Student: The target is a DNA-binding protein, or possibly one domain of it: MTASEDGIERRLAAVADGTADRDAVDRWAGELLRDDAREWDEVSVWALDLLHGIDLRPGPGEPYLHDAEQVRGWLAEYRHRRAQGGGETGQRGSGGGAGRSRRT

The starting binder is a nanobody: DVQLVESGGGLVQAGGSLRLSCAASGFEFQYNNLYWGRQAPGKGREWVSGISSRGRKTAYASSVKGRFTISRDNAKNTLYLQMNNLKPEDTALYYCAKLGPGFEEFYYWGQGTQVTVSS

A model of the two together, with the target as the first chain:
Amino acid sequence: MTASEDGIERRLAAVADGTADRDAVDRWAGELLRDDAREWDEVSVWALDLLHGIDLRPGPGEPYLHDAEQVRGWLAEYRHRRAQGGGETGQRGSGGGAGRSRRT
Amino acid sequence: DVQLVESGGGLVQAGGSLRLSCAASGFEFQYNNLYWGRQAPGKGREWVSGISSRGRKTAYASSVKGRFTISRDNAKNTLYLQMNNLKPEDTALYYCAKLGPGFEEFYYWGQGTQVTVSS
């Protein structure tokens, strides 16, 4: 699924623009993080962890914990880390990191 | 069946502490945001705290921020609320909750555990 890195960026952007369904983004990110057959680099895990739970708020009708400005900051950081070569040493599909594990 | 079972409530003097637990079953705990709410006698329900599925993000009502700490143990399917510096206005039935499926904003919640703070 080489589209996953593009999917992360698109969803960060859509949340920042206020056009995303945050419940759907949360579940999408959770499904990807649950997929143990996948190896994720560290940038992807970091960004998926931010998106998983993006719908968090104190209760119905309350503002989201993470406002659009904060998400715009995450998007900028995601793009910055991707421009640096996929979060370190390169590998197929992305750099050196893997799935839900960190380099050791 | 979604089940949420709260425990750890009791009678405590103002300034005291309690730790609430919520044992969960019937759903994939690790993929769900979870919440604590409370309801004081004769009042509506009030949200207290929330925690994201991985535990990295937390939210608190302003009335409890700095005094209450939400946490979770995904290996044990258990949600916690550490309540410190309790005040008489914290007296309430405390319950844990999860969001329902899809885009509808309704919650499953347990029967609750009573916290009574004497002055």
């Amino acid at each position: 699924m080489t589209a996953s890195e593009d999917g992360i960026e698109r969803r960060l952007a859509a949340v920042a623009d206020g056009t995303a369904d945050r419940d759907a983004v949360d579940r999408w990110a959770g499904e990807l993080l649950r997929d143990d057959a996948r190896e994720w680099d560290e940038v992807s895990v970091w960004a998926l962890d931010l998106l998983h739970g993006i719908d968090l708020r104190p209760g119905p009708g309350e503002p989201y914990l993470h406002d659009a400005e904060q998400v715009r900051g995450w998007l900028a950081e995601y793009r910055h880390r991707r421009a640096q070569g996929g979060g370190e040493t390169g590998q197929r599909g992305s750099g050196g990191g893997a799935g839900r594990s960190r380099r050791t | 069946d979604v089940q949420l079972v709260e425990s750890g409530g009791g009678l405590v003097q103002a300034g005291g502490s309690l730790r609430l637990s919520c044992a969960a079953s019937g759903f994939e705990f690790q993929y769900n945001n979870l919440y604590w709410g409370r309801q004081a006698p004769g009042k509506g329900r009030e949200w207290v705290s929330g925690i994201s599925s991985r535990g990295r993000k937390t939210a608190y009502a302003s009335s409890v921020k700095g005094r209450f700490t939400i946490s979770r143990d995904n290996a044990k399917n258990t949600l916690y609320l550490q309540m410190n510096n309790l005040k008489p206005e914290d007296t309430a039935l405390y319950y844990c909750a999860k969001l329902g499926p899809g885009f509808e904003e309704f919650y499953y919640w347990g029967q609750g555990t009573q916290v009574t703070v004497s002055s």

What is the site like?

Tutor: It combines helical target residues, including Asp23, Asp26, Arg27 and Asp49, with a loop region from His52 to His66 that mixes charged side chains, leucines and prolines. Numbering runs sequentially along each chain, not by an antibody scheme. All structures and binding outcomes here are computed, not measured.

Student: What do Glu28 to Ile and Gln30 to Leu do in the binder's CDR1?

Tutor: The variant ranks worse than the start, which remains the working design. Two polar side chains become hydrophobic, but neither binder is placed reliably on the target, so contacts offer no explanation.

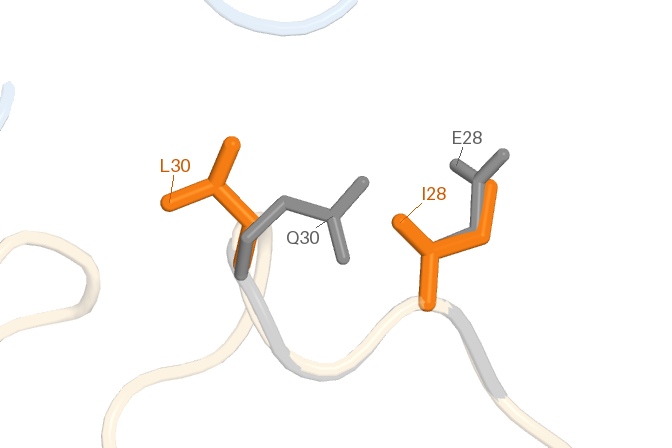
Glu28 to Ile and Gln30 to Leu, with the old binder laid onto the new pose; close-ups show old side chains gray, new ones orange and target residues blue, though none is near enough here. Each close-up shows one of several predicted models, with close polar atoms joined by dashes; some don't hold up in repeat predictions, and the text doesn't count them.

Student: And Ser53 to Arg in CDR2, with Tyr107 to Val in CDR3?

Tutor: Computed binding goes up, and both edits carry forward. Arg53 forms salt bridges with target Asp23, Asp26 and Asp55, despite the like charge of target Arg27 nearby. Val107 makes no consistent contact. Charge matching at this acidic patch probably helps, though the edits are not separated.

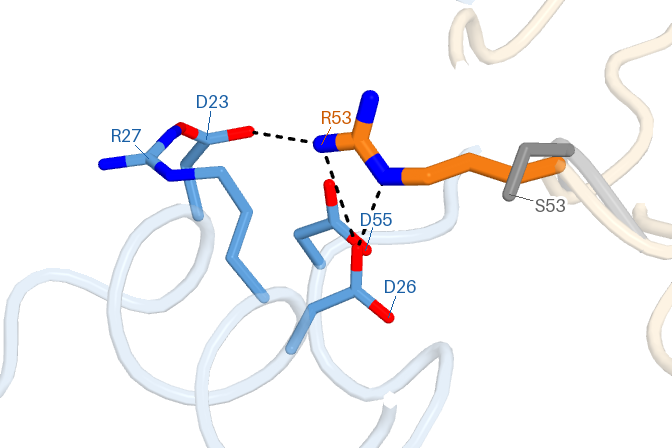
Ser53 to Arg near target Asp23, Asp26, Arg27 and Asp55, with the old binder laid onto the new pose.

Student: What about Tyr31 to Asp and Asn33 to Lys, in CDR1?

Tutor: Predicted affinity is higher, so this becomes the working design. Asp31 gives up the tyrosine's contact with target Arg34. Where Asn33 offers target Asp55 a hydrogen bond, Lys33 lies against it and forms salt bridges with both it and target Asp23. Another positive charge plausibly suits the patch, but Asp31 may contribute too.

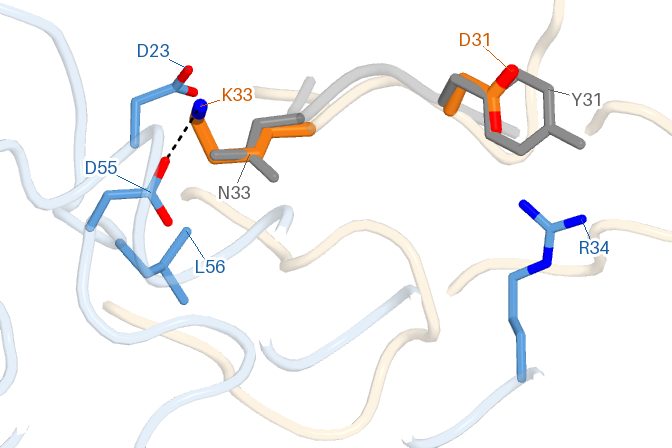
Tyr31 to Asp and Asn33 to Lys, with target Asp23, Arg34, Asp55 and Leu56.

Student: How does Tyr35 to Asp in CDR1 fare with Arg54 to Asn in CDR2?

Tutor: It ranks far worse and is dropped. In the working design, Tyr35 rests on target Pro58 and Gly59, and Arg54 on target His52; the variant has no dependable placement. A carboxylate would poorly replace a ring against proline, but this pair alone cannot assign blame.

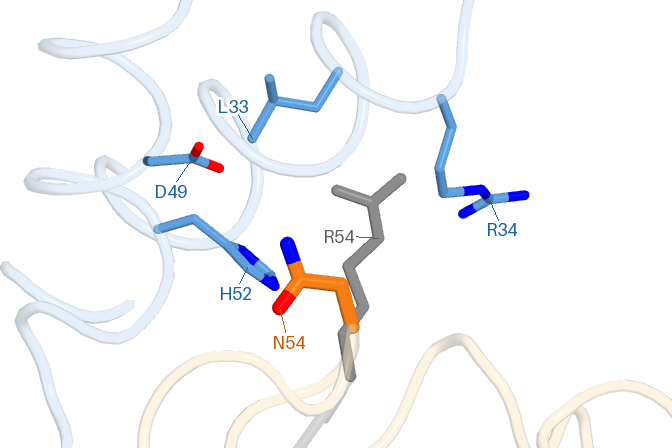
Arg54 to Asn, with target Leu33, Arg34, Asp49 and His52.

Student: And Tyr35 to Phe with Arg53 to Thr?

Tutor: Computed binding goes down sharply, so neither stays. No convincing pose emerges. Threonine cannot reproduce Arg53's salt bridges to target Asp23 and Asp26, a likely cost, although the missing tyrosine hydroxyl could also matter.

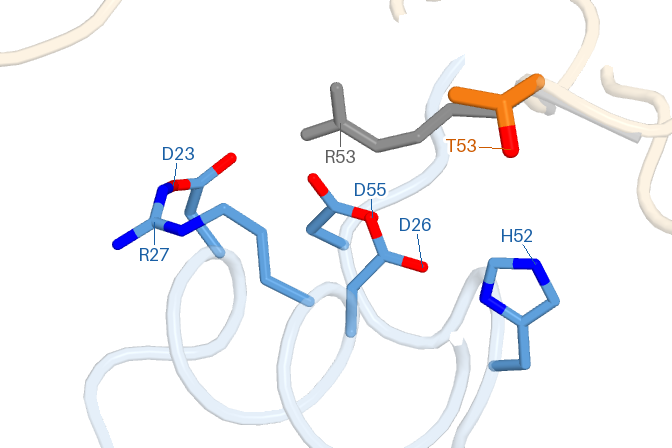
Arg53 to Thr near target Asp23, Asp26 and Arg27, with the variant laid onto the earlier pose.

Student: What about Arg53 to Ser, with Glu104 to Pro in CDR3?

Tutor: By the model, this variant is much less likely to bind, and it is set aside. Ser53 loses the bridges to the acidic patch. Pro104 loses the glutamate's salt bridge with target Arg57 and its contact with target Pro60. Binder Arg54 also leaves target His52. Losing charge pairs in two places probably explains the drop.

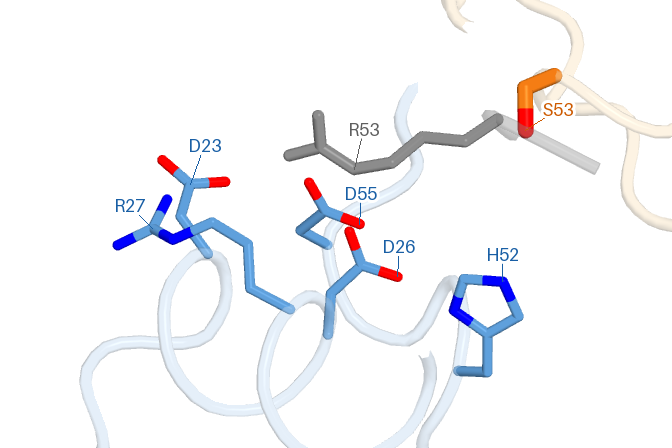
Arg53 to Ser, with target Asp23, Asp26, Arg27 and His52.

Student: Suppose the edits are Ala59 to Leu in CDR2 and Glu104 to Met?

Tutor: Predicted affinity is far lower, and the working design stands. Ala59 nestles among target Leu56, Arg57, Pro58 and Leu65, where leucine may be too bulky, and methionine cannot form Glu104's salt bridge. The variant's pose is too uncertain to check either idea.

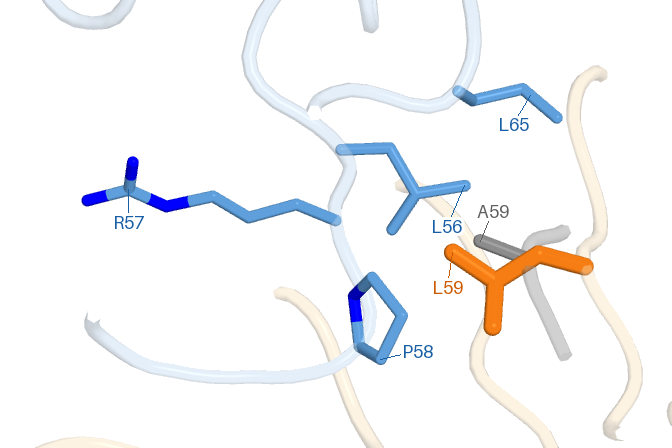
Ala59 to Leu, with target Leu56, Arg57, Pro58 and Leu65.

Student: And Arg56 to Asn with Ala59 to Gln, both in CDR2?

Tutor: That pair ranks far worse and is discarded. The binder cannot be placed with confidence. Asparagine lacks the charge that pairs Arg56 with target Asp49, while glutamine brings a longer, polar chain to alanine's largely nonpolar surroundings. Either could hurt.

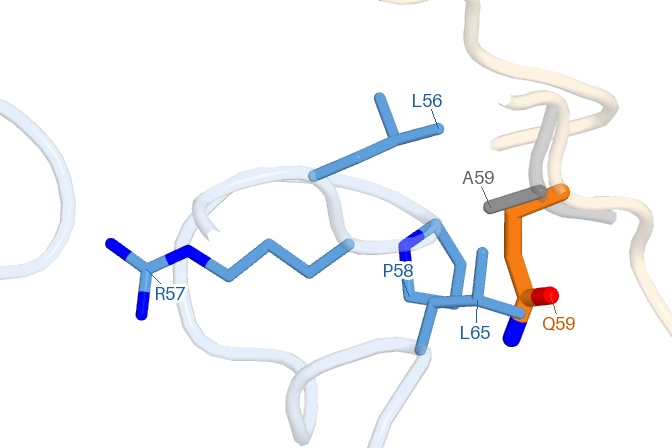
Ala59 to Gln, with target Leu56, Arg57, Pro58 and Leu65.

Student: What happens with Tyr35 to Ile and Glu104 to Asp?

Tutor: Computed binding goes down steeply, and neither is kept. With no trustworthy pose, the reasons are inferences: isoleucine may cover target Pro58 and Gly59 less well than a flat ring, and the shorter aspartate may struggle to reach target Arg57.

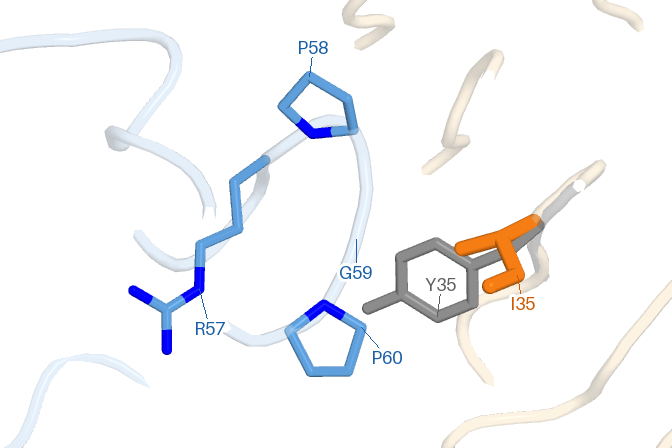
Tyr35 to Ile near target Arg57 through Pro60, with the variant laid onto the earlier pose.

Student: How about Thr58 to Val in CDR2?

Tutor: It ranks about the same, and Thr58 stays. Either side chain only grazes target Leu56 and Leu65, suggesting that the hydroxyl matters little to the interface.

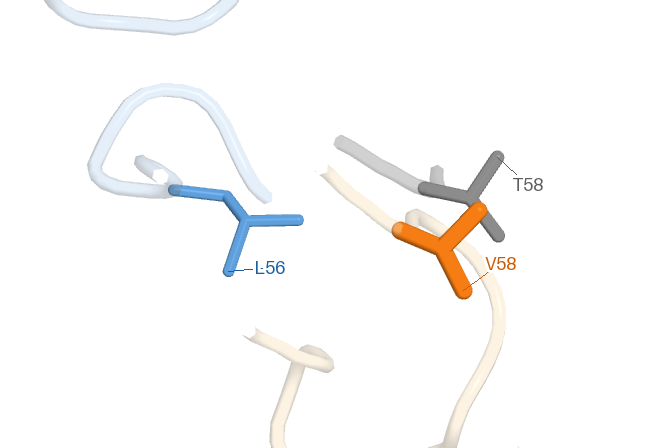
Thr58 to Val, with target Leu56.

Student: And Arg54 to Asn by itself?

Tutor: The model finds this variant more likely to bind, and it becomes the working design. Arginine lies against target His52 while asparagine merely brushes it, so the contacts do not explain the gain. The result does point to Asp35 as the harmful member of the earlier pair.

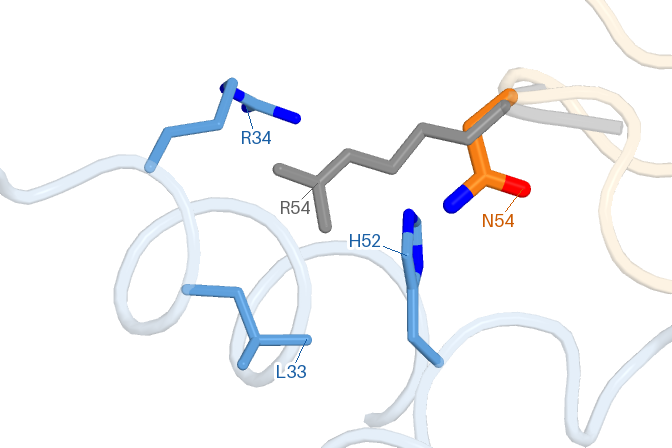
Arg54 to Asn, with target Leu33, Arg34 and His52.

Student: What do Lys33 to Asn and Ala59 to Val do?

Tutor: They make predicted affinity much lower and are left behind. Asn33 touches target Leu56 but trades the salt bridge with target Asp55 for a hydrogen bond. Val59 loses alanine's contact with target Arg57. Binder Trp47 also loses its hydrogen bond to the backbone of target Pro60, and binder Arg53 its packing against target Arg27, suggesting a wider shift in fit.

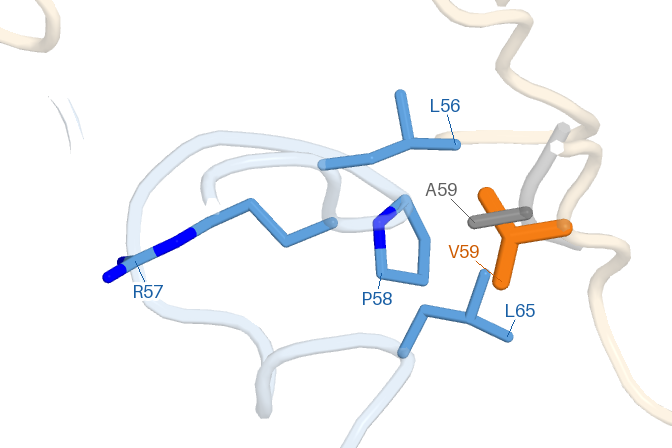
Ala59 to Val, with target Leu56, Arg57, Pro58 and Leu65.

Student: And Asn54 to Asp, with Phe103 to Leu in CDR3?

Tutor: The variant ranks worse and is not adopted. Position 54 still skims target His52, and 103 still meets target Asp23. Binder Lys57 swaps a hydrogen bond to target His66 for one to the backbone of target His52. An added negative charge may suit this acidic target poorly, but the contacts give no clear cause.

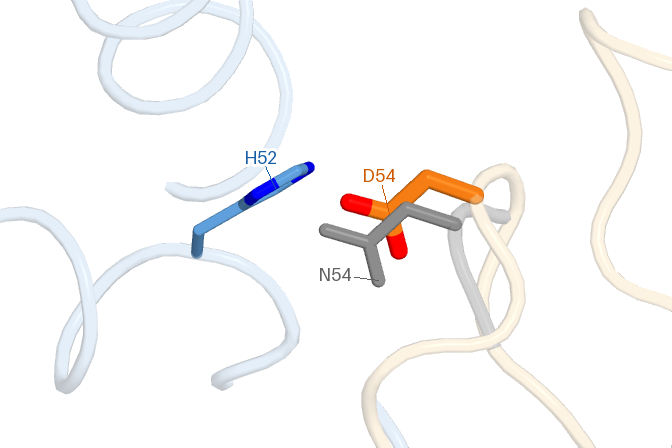
Asn54 to Asp, with target His52.

Student: What if Phe103 to Leu comes with Leu99 to Pro, also in CDR3?

Tutor: Computed binding is essentially unchanged, and the working design is retained. Position 99 loses steady contact with target Pro60, and 103 with target Asp23; binder Trp47 also leaves target Pro58. Perhaps in compensation, binder Tyr35 reaches target Pro60 and binder Lys33 hydrogen-bonds to the backbone of target Asp55. Leu103 seems tolerable, which casts suspicion on Asp54 in the previous variant.

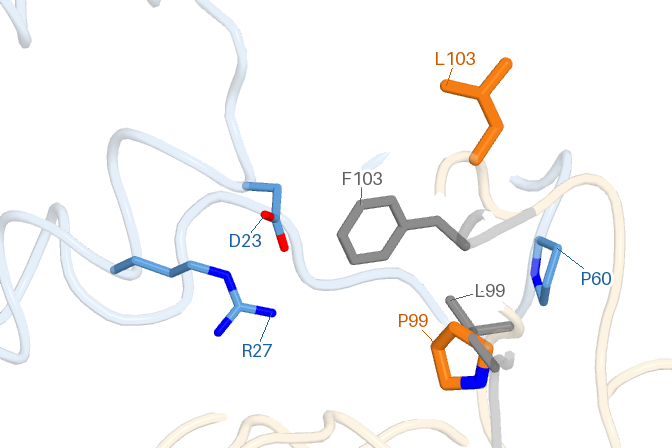
Leu99 to Pro and Phe103 to Leu, with target Asp23, Arg27 and Pro60.

Student: How about Tyr35 to Val with Ala59 to Val?

Tutor: Predicted affinity is far lower, so both are rejected. The model finds no reliable pose. One edit removes the ring lying on target Pro58 and Gly59, and the other adds bulk against the same loop, so either may spoil the fit.

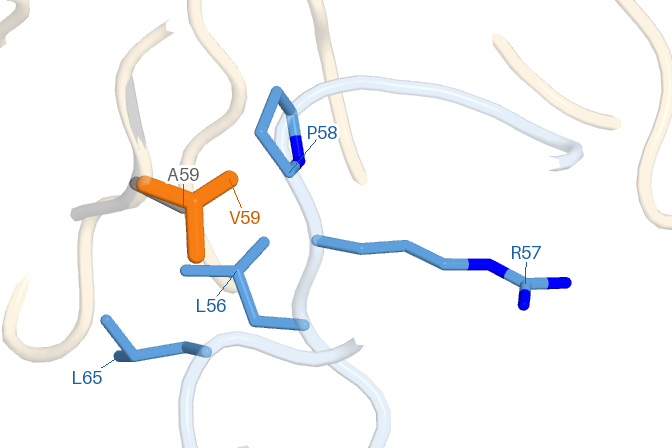
Ala59 to Val near target Leu56, Arg57, Pro58 and Leu65, with the variant laid onto the earlier pose.

Student: And Gly50 to Asp in CDR2?

Tutor: This edit alone ranks far worse, so Gly50 stays. Glycine lightly touches target Leu56, Arg57 and Pro58, whereas the variant has no well-defined placement. There is probably little room for a side chain, especially a charged one that would have to shed water.

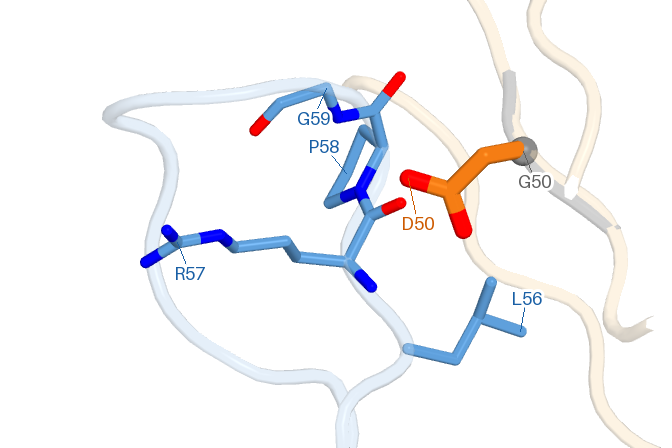
Gly50 to Asp near target Leu56 through Gly59, with the variant laid onto the earlier pose.

Student: What about Ala59 to Leu with Leu99 to Ile?

Tutor: Computed binding goes down a long way, and neither carries forward. Leu59 keeps alanine's neighbours, while Ile99 scarcely reaches target Pro60. Binder Lys33 and Tyr35 gain contact with target Leu56, and Tyr35 hydrogen-bonds to the backbone of target Arg57 but leaves target Gly59. Binder Trp47 loses both its packing and its hydrogen bond with target Pro60. Since position 99 appears to tolerate proline, bulk at 59 is the likelier cause.

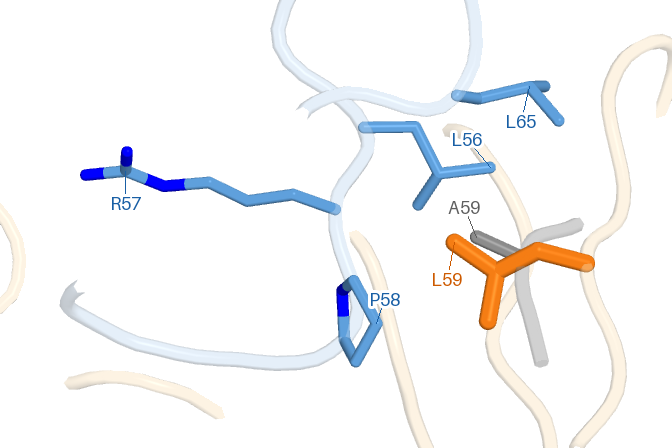
Ala59 to Leu, with target Leu56, Arg57, Pro58 and Leu65.

Student: Which design is best overall?

Tutor: The one carrying Tyr31 to Asp, Asn33 to Lys, Ser53 to Arg, Arg54 to Asn and Tyr107 to Val. It ranks far better than the start, with a moderately confident predicted interface. Its sequence is: DVQLVESGGGLVQAGGSLRLSCAASGFEFQDNKLYWGRQAPGKGREWVSGISRNGRKTAYASSVKGRFTISRDNAKNTLYLQMNNLKPEDTALYYCAKLGPGFEEFVYWGQGTQVTVSS

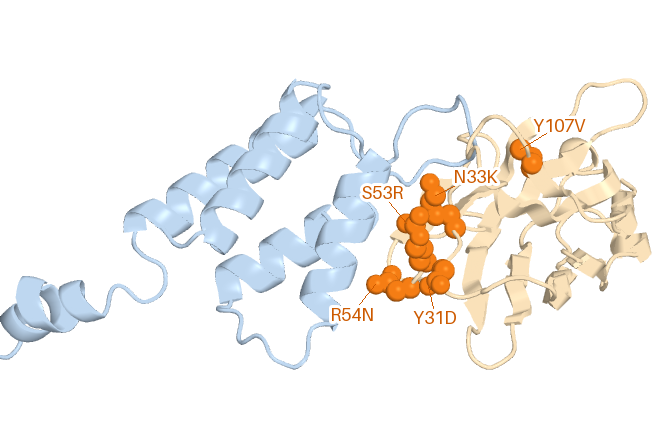
The whole final complex, target pale blue and binder pale orange, with side chains that differ from the start as orange spheres.

Student: So what does this target want from a binder?

Tutor: The predictions favor matched charges. Long, positive binder side chains meet the target's aspartates: Lys33 pairs with Asp55, Arg53 with Asp23 and Asp26, and Arg56 with Asp49. Binder Glu104 supplies the opposite charge for target Arg57.

They also favor a close fit to the target's loop. The binder's aromatic Tyr35 and framework Trp47 cover the stretch from target Pro58 to Pro60, while small Gly50 and Ala59 appear to leave the loop room. Binder Lys57 hydrogen-bonds to target His66 and the backbone of target Leu50. Neutral asparagine is preferred at binder position 54, and positions 58, 99 and 103 seem more forgiving.

In the binder, the predictions argue against enlarging Ala59, putting aspartate at 50, replacing Tyr35 or removing the salt-bridging side chains. Of those warnings, only the one at 50 rests on an isolated edit; the others are inferred from paired edits.